Minibinder design against a Parvimonas phosphoglucomutase

The target is a phosphoglucomutase (alpha-D-glucose-1,6-bisphosphate-dependent) from Parvimonas sp. oral taxon 393, and the sequence used may be just one domain of the enzyme.

Target sequence: MMVVEMAAYYKKQGKSLLEVLNDIYEEFGYYNERQISLELEGIEGQQRIGRMMEDFRENPIEEMGDISLKEIIDFKDGYLDFPKQNCLKYYLNDGSWYALRPSGTEPKIKLYIYTIGKTEQESIDKLDLIEKVCREKMNNVK

Starting binder, 72 residues: SEEEEVIIILKKILLQLSKFQKHEGKPTKGQIKLLEDALEVVEEEAKDYPDSPEIKELTDKIKDMIEKLKSQ

Modelled complex:
Amino acid sequence: MMVVEMAAYYKKQGKSLLEVLNDIYEEFGYYNERQISLELEGIEGQQRIGRMMEDFRENPIEEMGDISLKEIIDFKDGYLDFPKQNCLKYYLNDGSWYALRPSGTEPKIKLYIYTIGKTEQESIDKLDLIEKVCREKMNNVK
Amino acid sequence: SEEEEVIIILKKILLQLSKFQKHEGKPTKGQIKLLEDALEVVEEEAKDYPDSPEIKELTDKIKDMIEKLKSQ
Repeated sequence: MMVVEMAAYYKKQGKSLLEVLNDIYEEFGYYNERQISLELEGIEGQQRIGRMMEDFRENPIEEMGDISLKEIIDFKDGYLDFPKQNCLKYYLNDGSWYALRPSGTEPKIKLYIYTIGKTEQESIDKLDLIEKVCREKMNNVK
Repeated sequence: SEEEEVIIILKKILLQLSKFQKHEGKPTKGQIKLLEDALEVVEEEAKDYPDSPEIKELTDKIKDMIEKLKSQ
């Protein structure tokens, strides 16, 4: 097997970055992440975020397009060697996941999304889909 | 831009290392070496951007995580 990854010249540097990215994708898949913060106001905002978490717990999203829910981890009761915390994580059948984590002190909730696709564009499209569905569910909680 | 490409690759390296740190899978020695070699190539390009706080922060985090993974 011949590996051509040694580059010292400035032109090869640009090619070497592309080779590095391709090596990472070939070994680990086409993955991406996104973090969204939703900030509300005051005590009412904090209470609404609590209702969002309860809605996600009681009415989990089962499917988003062709992606289906595989496993839910509710860290409120602890999980393996992780500490108890107000966090929900949803593993999907394609290896993607998303997680919801309220701030303990501010009326703020974070949505973390991780996706993996067969192409870079598919991974990004999954980010958009998961964000859209999660935002719509949160927006429906009054 | 090439600075943006450097940052993108550093973020992907960091993300993969973060997955290993969360005990979602033990990396093989080959996987660690691949990420170390990737960091070396990216660091050489990063010398053109010595004043980028983002590149420095990402690079420092990656080195720290690699060191922790190798000490397991």

The site has a helical part, where the target presents Leu17, Val20, Leu21, Ile24, Tyr25, Glu27 and Phe28, and a strand part that includes Tyr31, Asn32, Glu33 and Tyr114. The starting binder's first helix spans both, while its second meets only the helical part.

All structures and binding outcomes here are computed, not measured. Each trial is compared with the reference, the best design up to that point, and its mutations are kept only if it does better. Mutations always refer to the binder.

Trial 1 makes Asp48→His in the second helix, and predicted affinity stays about level. Neither side chain keeps a steady contact with the target, which may be why losing the negative charge matters little.

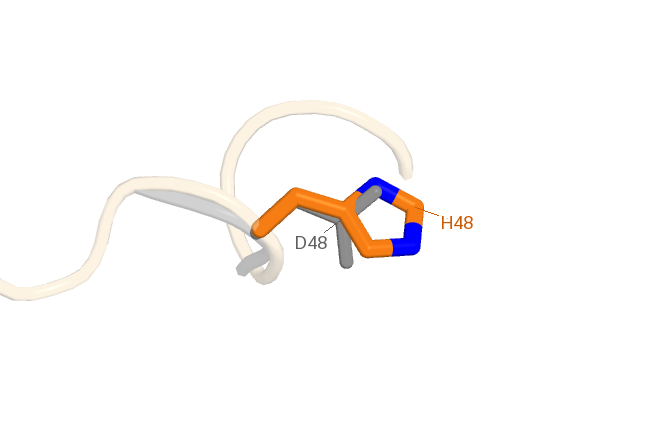
Asp48→His, with the old binder overlaid on the new pose and no target residue near enough to draw; close-ups show old side chains in gray, new ones in orange and target residues in blue. Dashes in these pictures mark polar contacts in a single prediction; the text follows the consensus of the predictions, so the two can differ.

Trial 2 pairs Lys12→Asn in the first helix with Leu35→Ile in the second, and the modelled interface deteriorates. In the reference, Lys12 lies against target Leu21, Tyr25 and Tyr31 and hydrogen-bonds to Tyr25, Asn32 and the Tyr31 backbone, while Leu35 meets target Phe28. Asparagine may be too short for that network, and isoleucine presents a different shape. The variant cannot be placed reliably, and either mutation could be responsible.

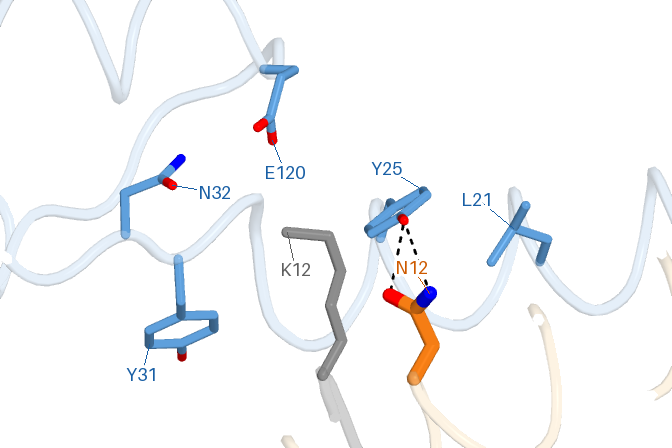
Lys12→Asn, with target Leu21, Tyr25, Tyr31 and Asn32.

In trial 3, Glu2→Phe and Lys22→Phe, both in the first helix, leave predicted affinity essentially unchanged. Position 2 has no lasting contact before or after. Phe22 reaches target Phe82, where the lysine had no steady partner, but the binder shifts and the new aromatic contact brings no net gain.

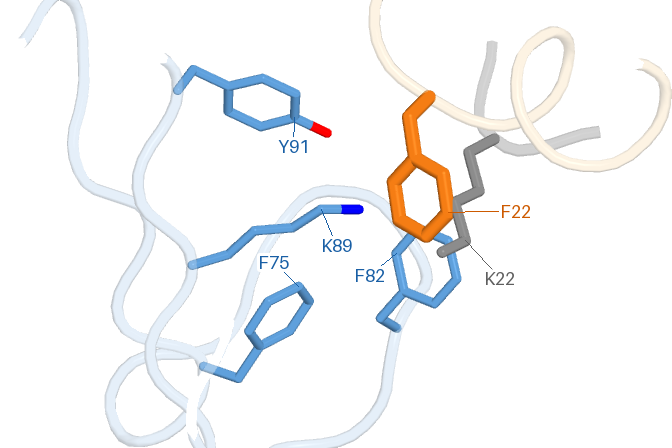
Lys22→Phe, with the old binder overlaid on the new pose, and target Phe75, Phe82, Lys89 and Tyr91.

With Ile13→Arg and Phe20→Ile, trial 4 is expected to be a far weaker binder. In the reference these first-helix residues cover target Ile24 and Phe28, respectively. The variant has no dependable pose. A charge against a nonpolar surface and the loss of an aromatic ring are both plausible causes.

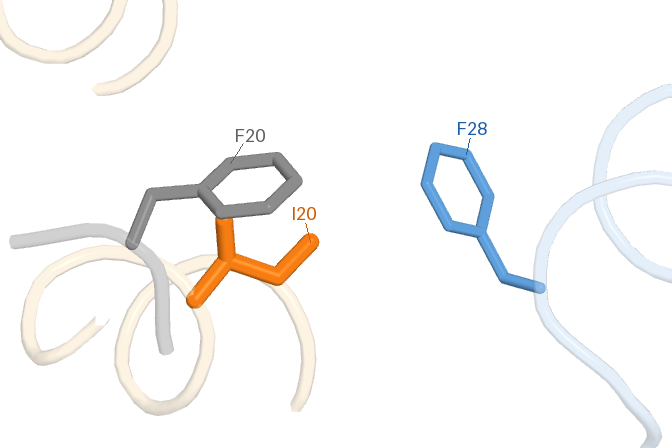
Phe20→Ile, with the variant overlaid on the earlier pose, and target Phe28.

Trial 5 combines Glu24→Asp in the loop with Leu34→Gly in the second helix, and predicted affinity falls sharply. Glu24 has no steady contact in the reference, whereas Leu34 rests on target Ile24 and Glu27. Glycine removes that side chain and tends to loosen helices, making it the likelier cause, though it is not tested alone and the variant's placement is uncertain.

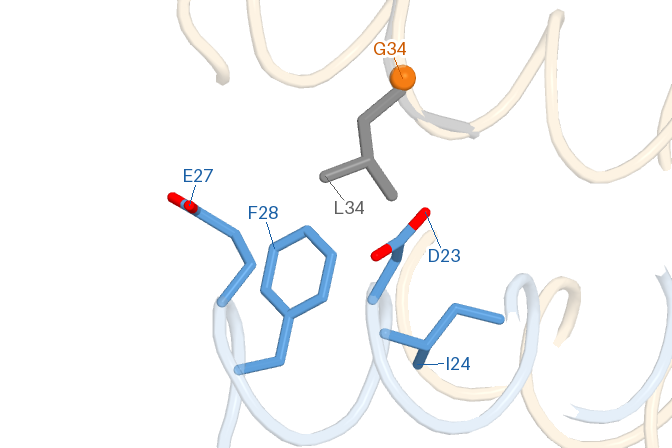
Leu34→Gly, with the variant overlaid on the earlier pose, and target Asp23, Ile24, Glu27 and Phe28.

Trial 6 introduces Ile9→Thr and Lys19→Arg in the first helix, and the modelled interface improves. The smaller Thr9 keeps isoleucine's contacts with target Leu17 and Leu21. Arg19 gives up lysine's packing and hydrogen bond with target Tyr114 and lies against Tyr31, whose ring may suit its long, flat-ended side chain. The binder shifts, costing Lys12 two hydrogen bonds and Leu15 its contact with target Glu33. Neither mutation can be credited separately, and both enter the new reference.

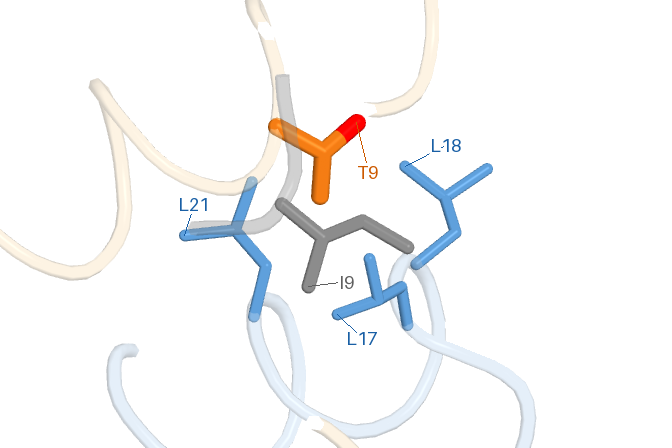
Ile9→Thr, with the old binder overlaid on the new pose, and target Leu17, Leu18 and Leu21.

Trial 7 makes Ile13→Arg and Arg19→Lys, and predicted affinity drops steeply. The reference has Ile13 against target Leu21 and Ile24, and Arg19 against target Tyr31; the variant finds no reliable pose. Both designs with Arg13 fare badly, suggesting that this nonpolar patch dislikes a charge, although each carries a second mutation.

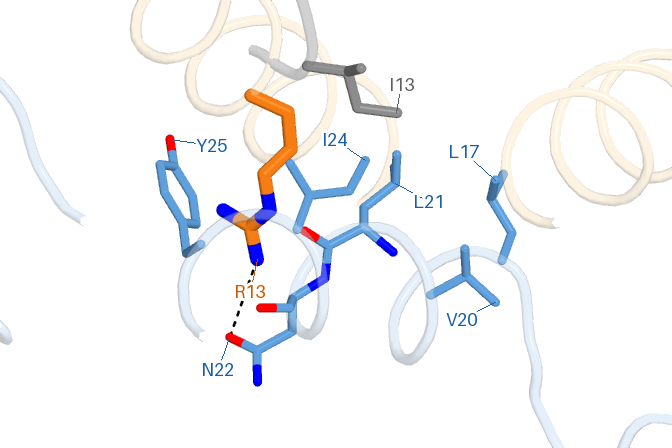
Ile13→Arg, with target Leu17, Val20, Leu21, Ile24 and Tyr25.

In trial 8, Leu34→Ile and Glu45→Gly in the second helix leave the modelled interface about as good as before. Leu34 touches target Asp23, Ile24 and Glu27, while Ile34 keeps only Glu27. Gly45 loses the contact with target Leu17. These contacts appear dispensable here, and position 34 may need some bulk more than an exact shape.

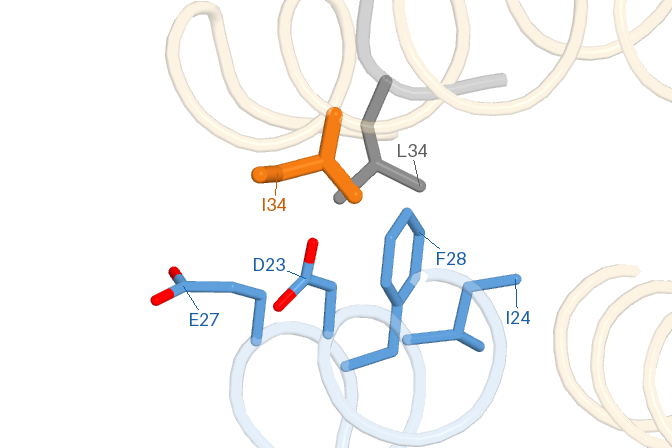
Leu34→Ile, with target Asp23, Ile24, Glu27 and Phe28.

Trial 9, Lys29→Pro, is expected to be a stronger binder. Neither residue has a steady target contact, so the effect is probably indirect: proline often suits the beginning of a helix, and here it may steady the start of the second. Elsewhere, binder Leu15 regains target Glu33, Gln16 hydrogen-bonds to the target's Tyr31 backbone and Arg19 reaches target Ile116, while Leu34 loses target Ile24. Pro29 joins the reference.

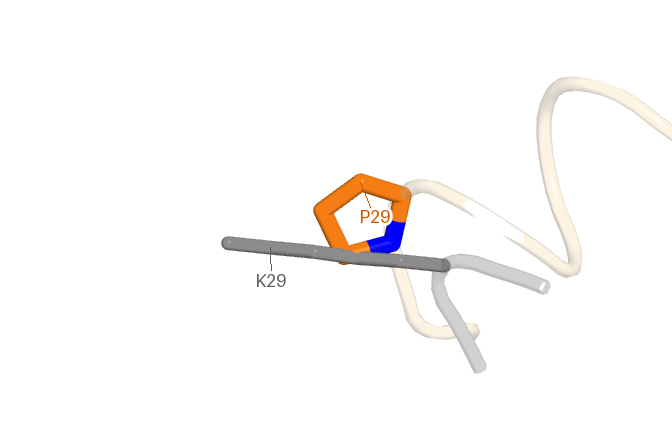
Lys29→Pro, with no target residue near enough to draw.

Trial 10 combines His23→Ala, at the end of the first helix, with Glu45→Asp, and predicted affinity falls. His23 touches target Phe82 in the reference, while alanine has no steady partner. Asp45 rests on target Leu17, which glutamate only grazes. Binder Leu34 recovers target Ile24, but Arg19 loses target Ile116.

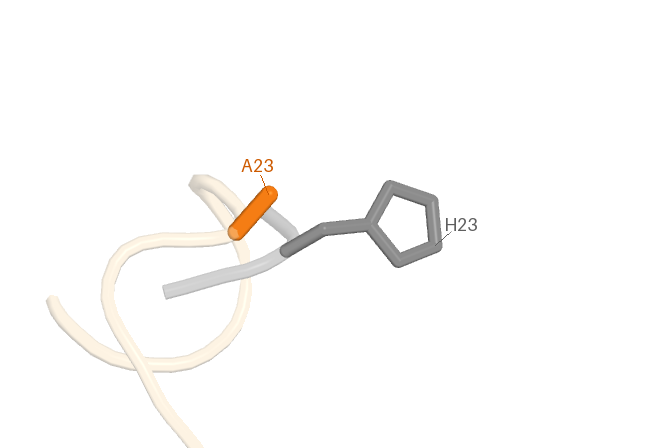
His23→Ala, with the old binder overlaid on the new pose and no target residue near enough to draw.

Trial 11 makes Glu45→Asp alone, and predicted affinity holds about steady. Both acids merely brush target Leu17. Binder Lys22 gains a salt bridge to target Asp81, and Val41 loses target Leu17. The loss in trial 10 therefore points to His23→Ala, presumably because a methyl group cannot replace the ring's packing.

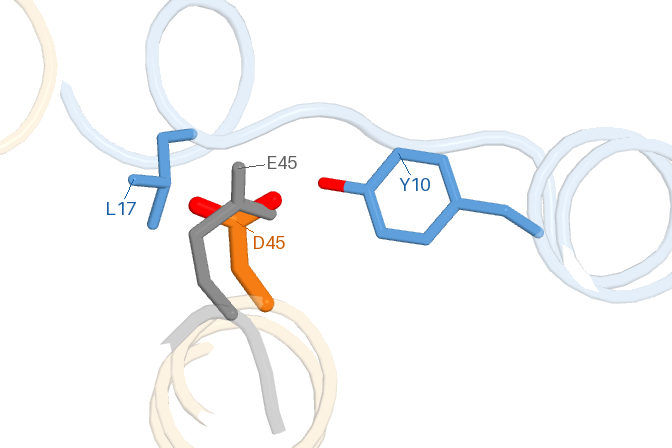
Glu45→Asp, with target Tyr10 and Leu17.

With Asp48→Lys in trial 12, the modelled interface deteriorates. Position 48 again has no steady contact. Binder Lys12 and Gln16 gain contacts, but Thr9 and Leu10 lose target Leu17, and Ile13 loses target Leu21. That lost nonpolar packing may matter, though the contacts do not show why lysine disturbs it when histidine was tolerated in the starting design.

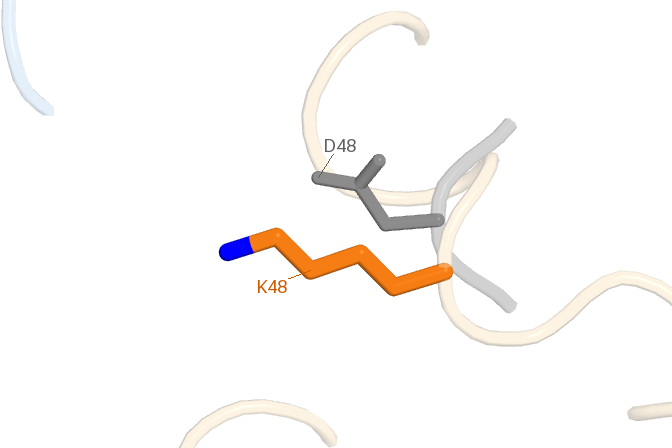
Asp48→Lys, with the old binder overlaid on the new pose and no target residue near enough to draw.

Trial 13, Leu10→Met in the first helix, is expected to bind more weakly. Both side chains meet target Leu17. Binder Arg19 gains contacts with target Asn32 and the Tyr31 backbone, and the binder's own Leu17 reaches target Ile24. Meanwhile Leu15 loses target Tyr31 and Glu33, and Gln16 loses target Ile24. Branched leucine may fit better than flexible methionine, but these mixed changes give no clear explanation.

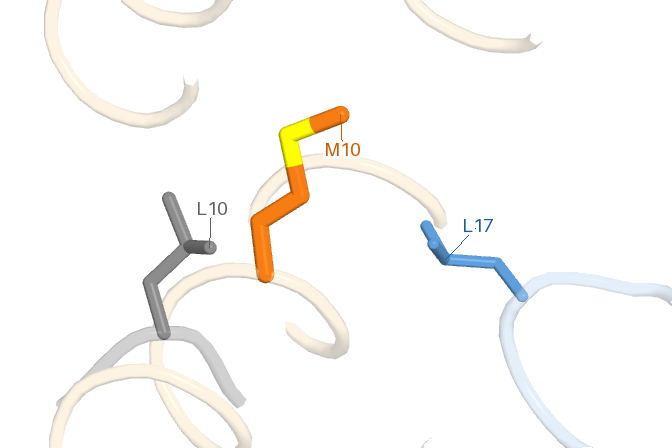
Leu10→Met, with target Leu17.

Trial 14 pairs Ile13→Met with Lys22→Arg, and predicted affinity rises. Ile13 touches target Leu17 and Leu21 in the reference, while the longer, still nonpolar Met13 spans Leu21 and Ile24. Arg22 forms a salt bridge with target Glu33, where lysine had no steady partner. Binder Phe20 also gains target Tyr31. Arg19, Leu15 and Gln16 make the same exchanges as in trial 13, so those alone are unlikely to explain the gain. Both mutations are carried forward, their separate contributions unknown.

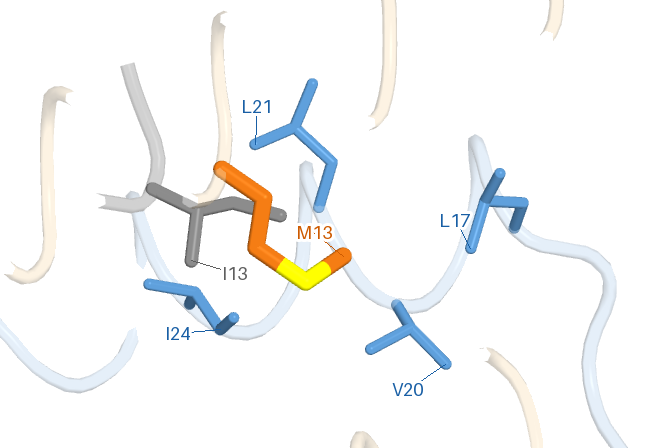
Ile13→Met, with target Leu17, Val20, Leu21 and Ile24.

In trial 15, Arg19→Lys and Val41→Ala make the modelled interface deteriorate markedly. Lys19 keeps the packing and backbone hydrogen bond with target Tyr31 but loses Asn32. In the second helix, Ala41 only skims target Leu17 and Val20, which valine covers. Binder Gln16 moves its hydrogen bond from the Tyr31 backbone to that of Gly29, and His23 loses its backbone hydrogen bond with target Trp97. Thinner contact at either mutated position could account for the drop.

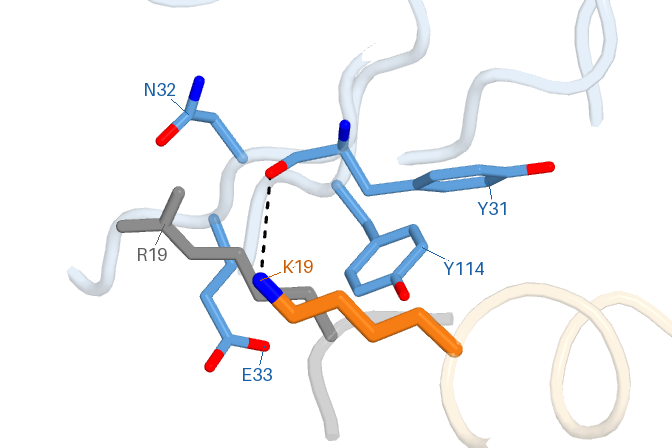
Arg19→Lys, with target Tyr31, Asn32, Glu33 and Tyr114.

Trial 16 makes Leu35→Ile alone and is expected to be a much weaker binder. Isoleucine still touches target Phe28, but the binder shifts. Arg19 loses target Asn32 and trades its Tyr31 backbone hydrogen bond for one to Phe28, and Phe20 loses target Tyr31. New contacts from binder Leu15 and Gln16 do not compensate. Branching closer to the backbone probably changes how the helix seats on Phe28, which would also fit trial 2.

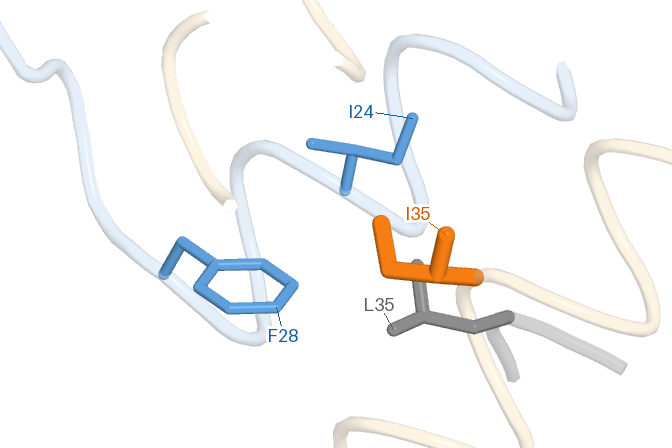
Leu35→Ile, with target Ile24 and Phe28.

The best design overall comes from trial 14 and carries Ile9→Thr, Ile13→Met, Lys19→Arg, Lys22→Arg and Lys29→Pro. Its interface is modelled with confidence, and its predicted affinity is far above that of the starting binder.

Final sequence: SEEEEVIITLKKMLLQLSRFQRHEGKPTPGQIKLLEDALEVVEEEAKDYPDSPEIKELTDKIKDMIEKLKSQ

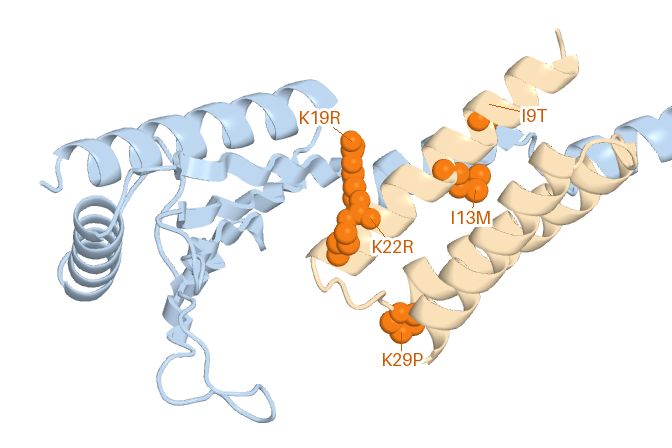
The final complex, with the target in pale blue, the binder in pale orange and side chains that differ from the start as orange spheres.

On the target's helical patch, the predictions favor uncharged, well-fitted packing. Binder Thr9, Leu10, Met13 and Val41 cover target Leu17, Val20, Leu21 and Ile24, with Lys12 also lying against Leu21. Binder Phe20, Gln31, Leu34 and Leu35 surround target Phe28. The leucines at 10 and 35 are each preferred to a similar nonpolar replacement, while position 34 appears to accept isoleucine.

Along the strands, the predictions favor longer polar side chains: Gln16 and Arg19 hydrogen-bonding to the target's Tyr31 backbone, and Arg22 pairing with target Glu33. In the final model, the ring of binder His23 sits among target Tyr31, Trp97, Tyr114 and Ile116, and binder Glu24 bonds to target Lys89 and Tyr91. Away from the interface, proline is favored at 29, and position 45 is fairly permissive.

The predictions most clearly disfavor isoleucine at 35, followed by methionine at 10, lysine at 48 and, by comparison between trials, alanine at 23. Arginine at 13, glycine at 34, asparagine at 12, isoleucine at 20, alanine at 41, aspartate at 24 and a return to lysine at 19 also appear only in designs predicted to be weaker, but that evidence comes from paired mutations and is less certain.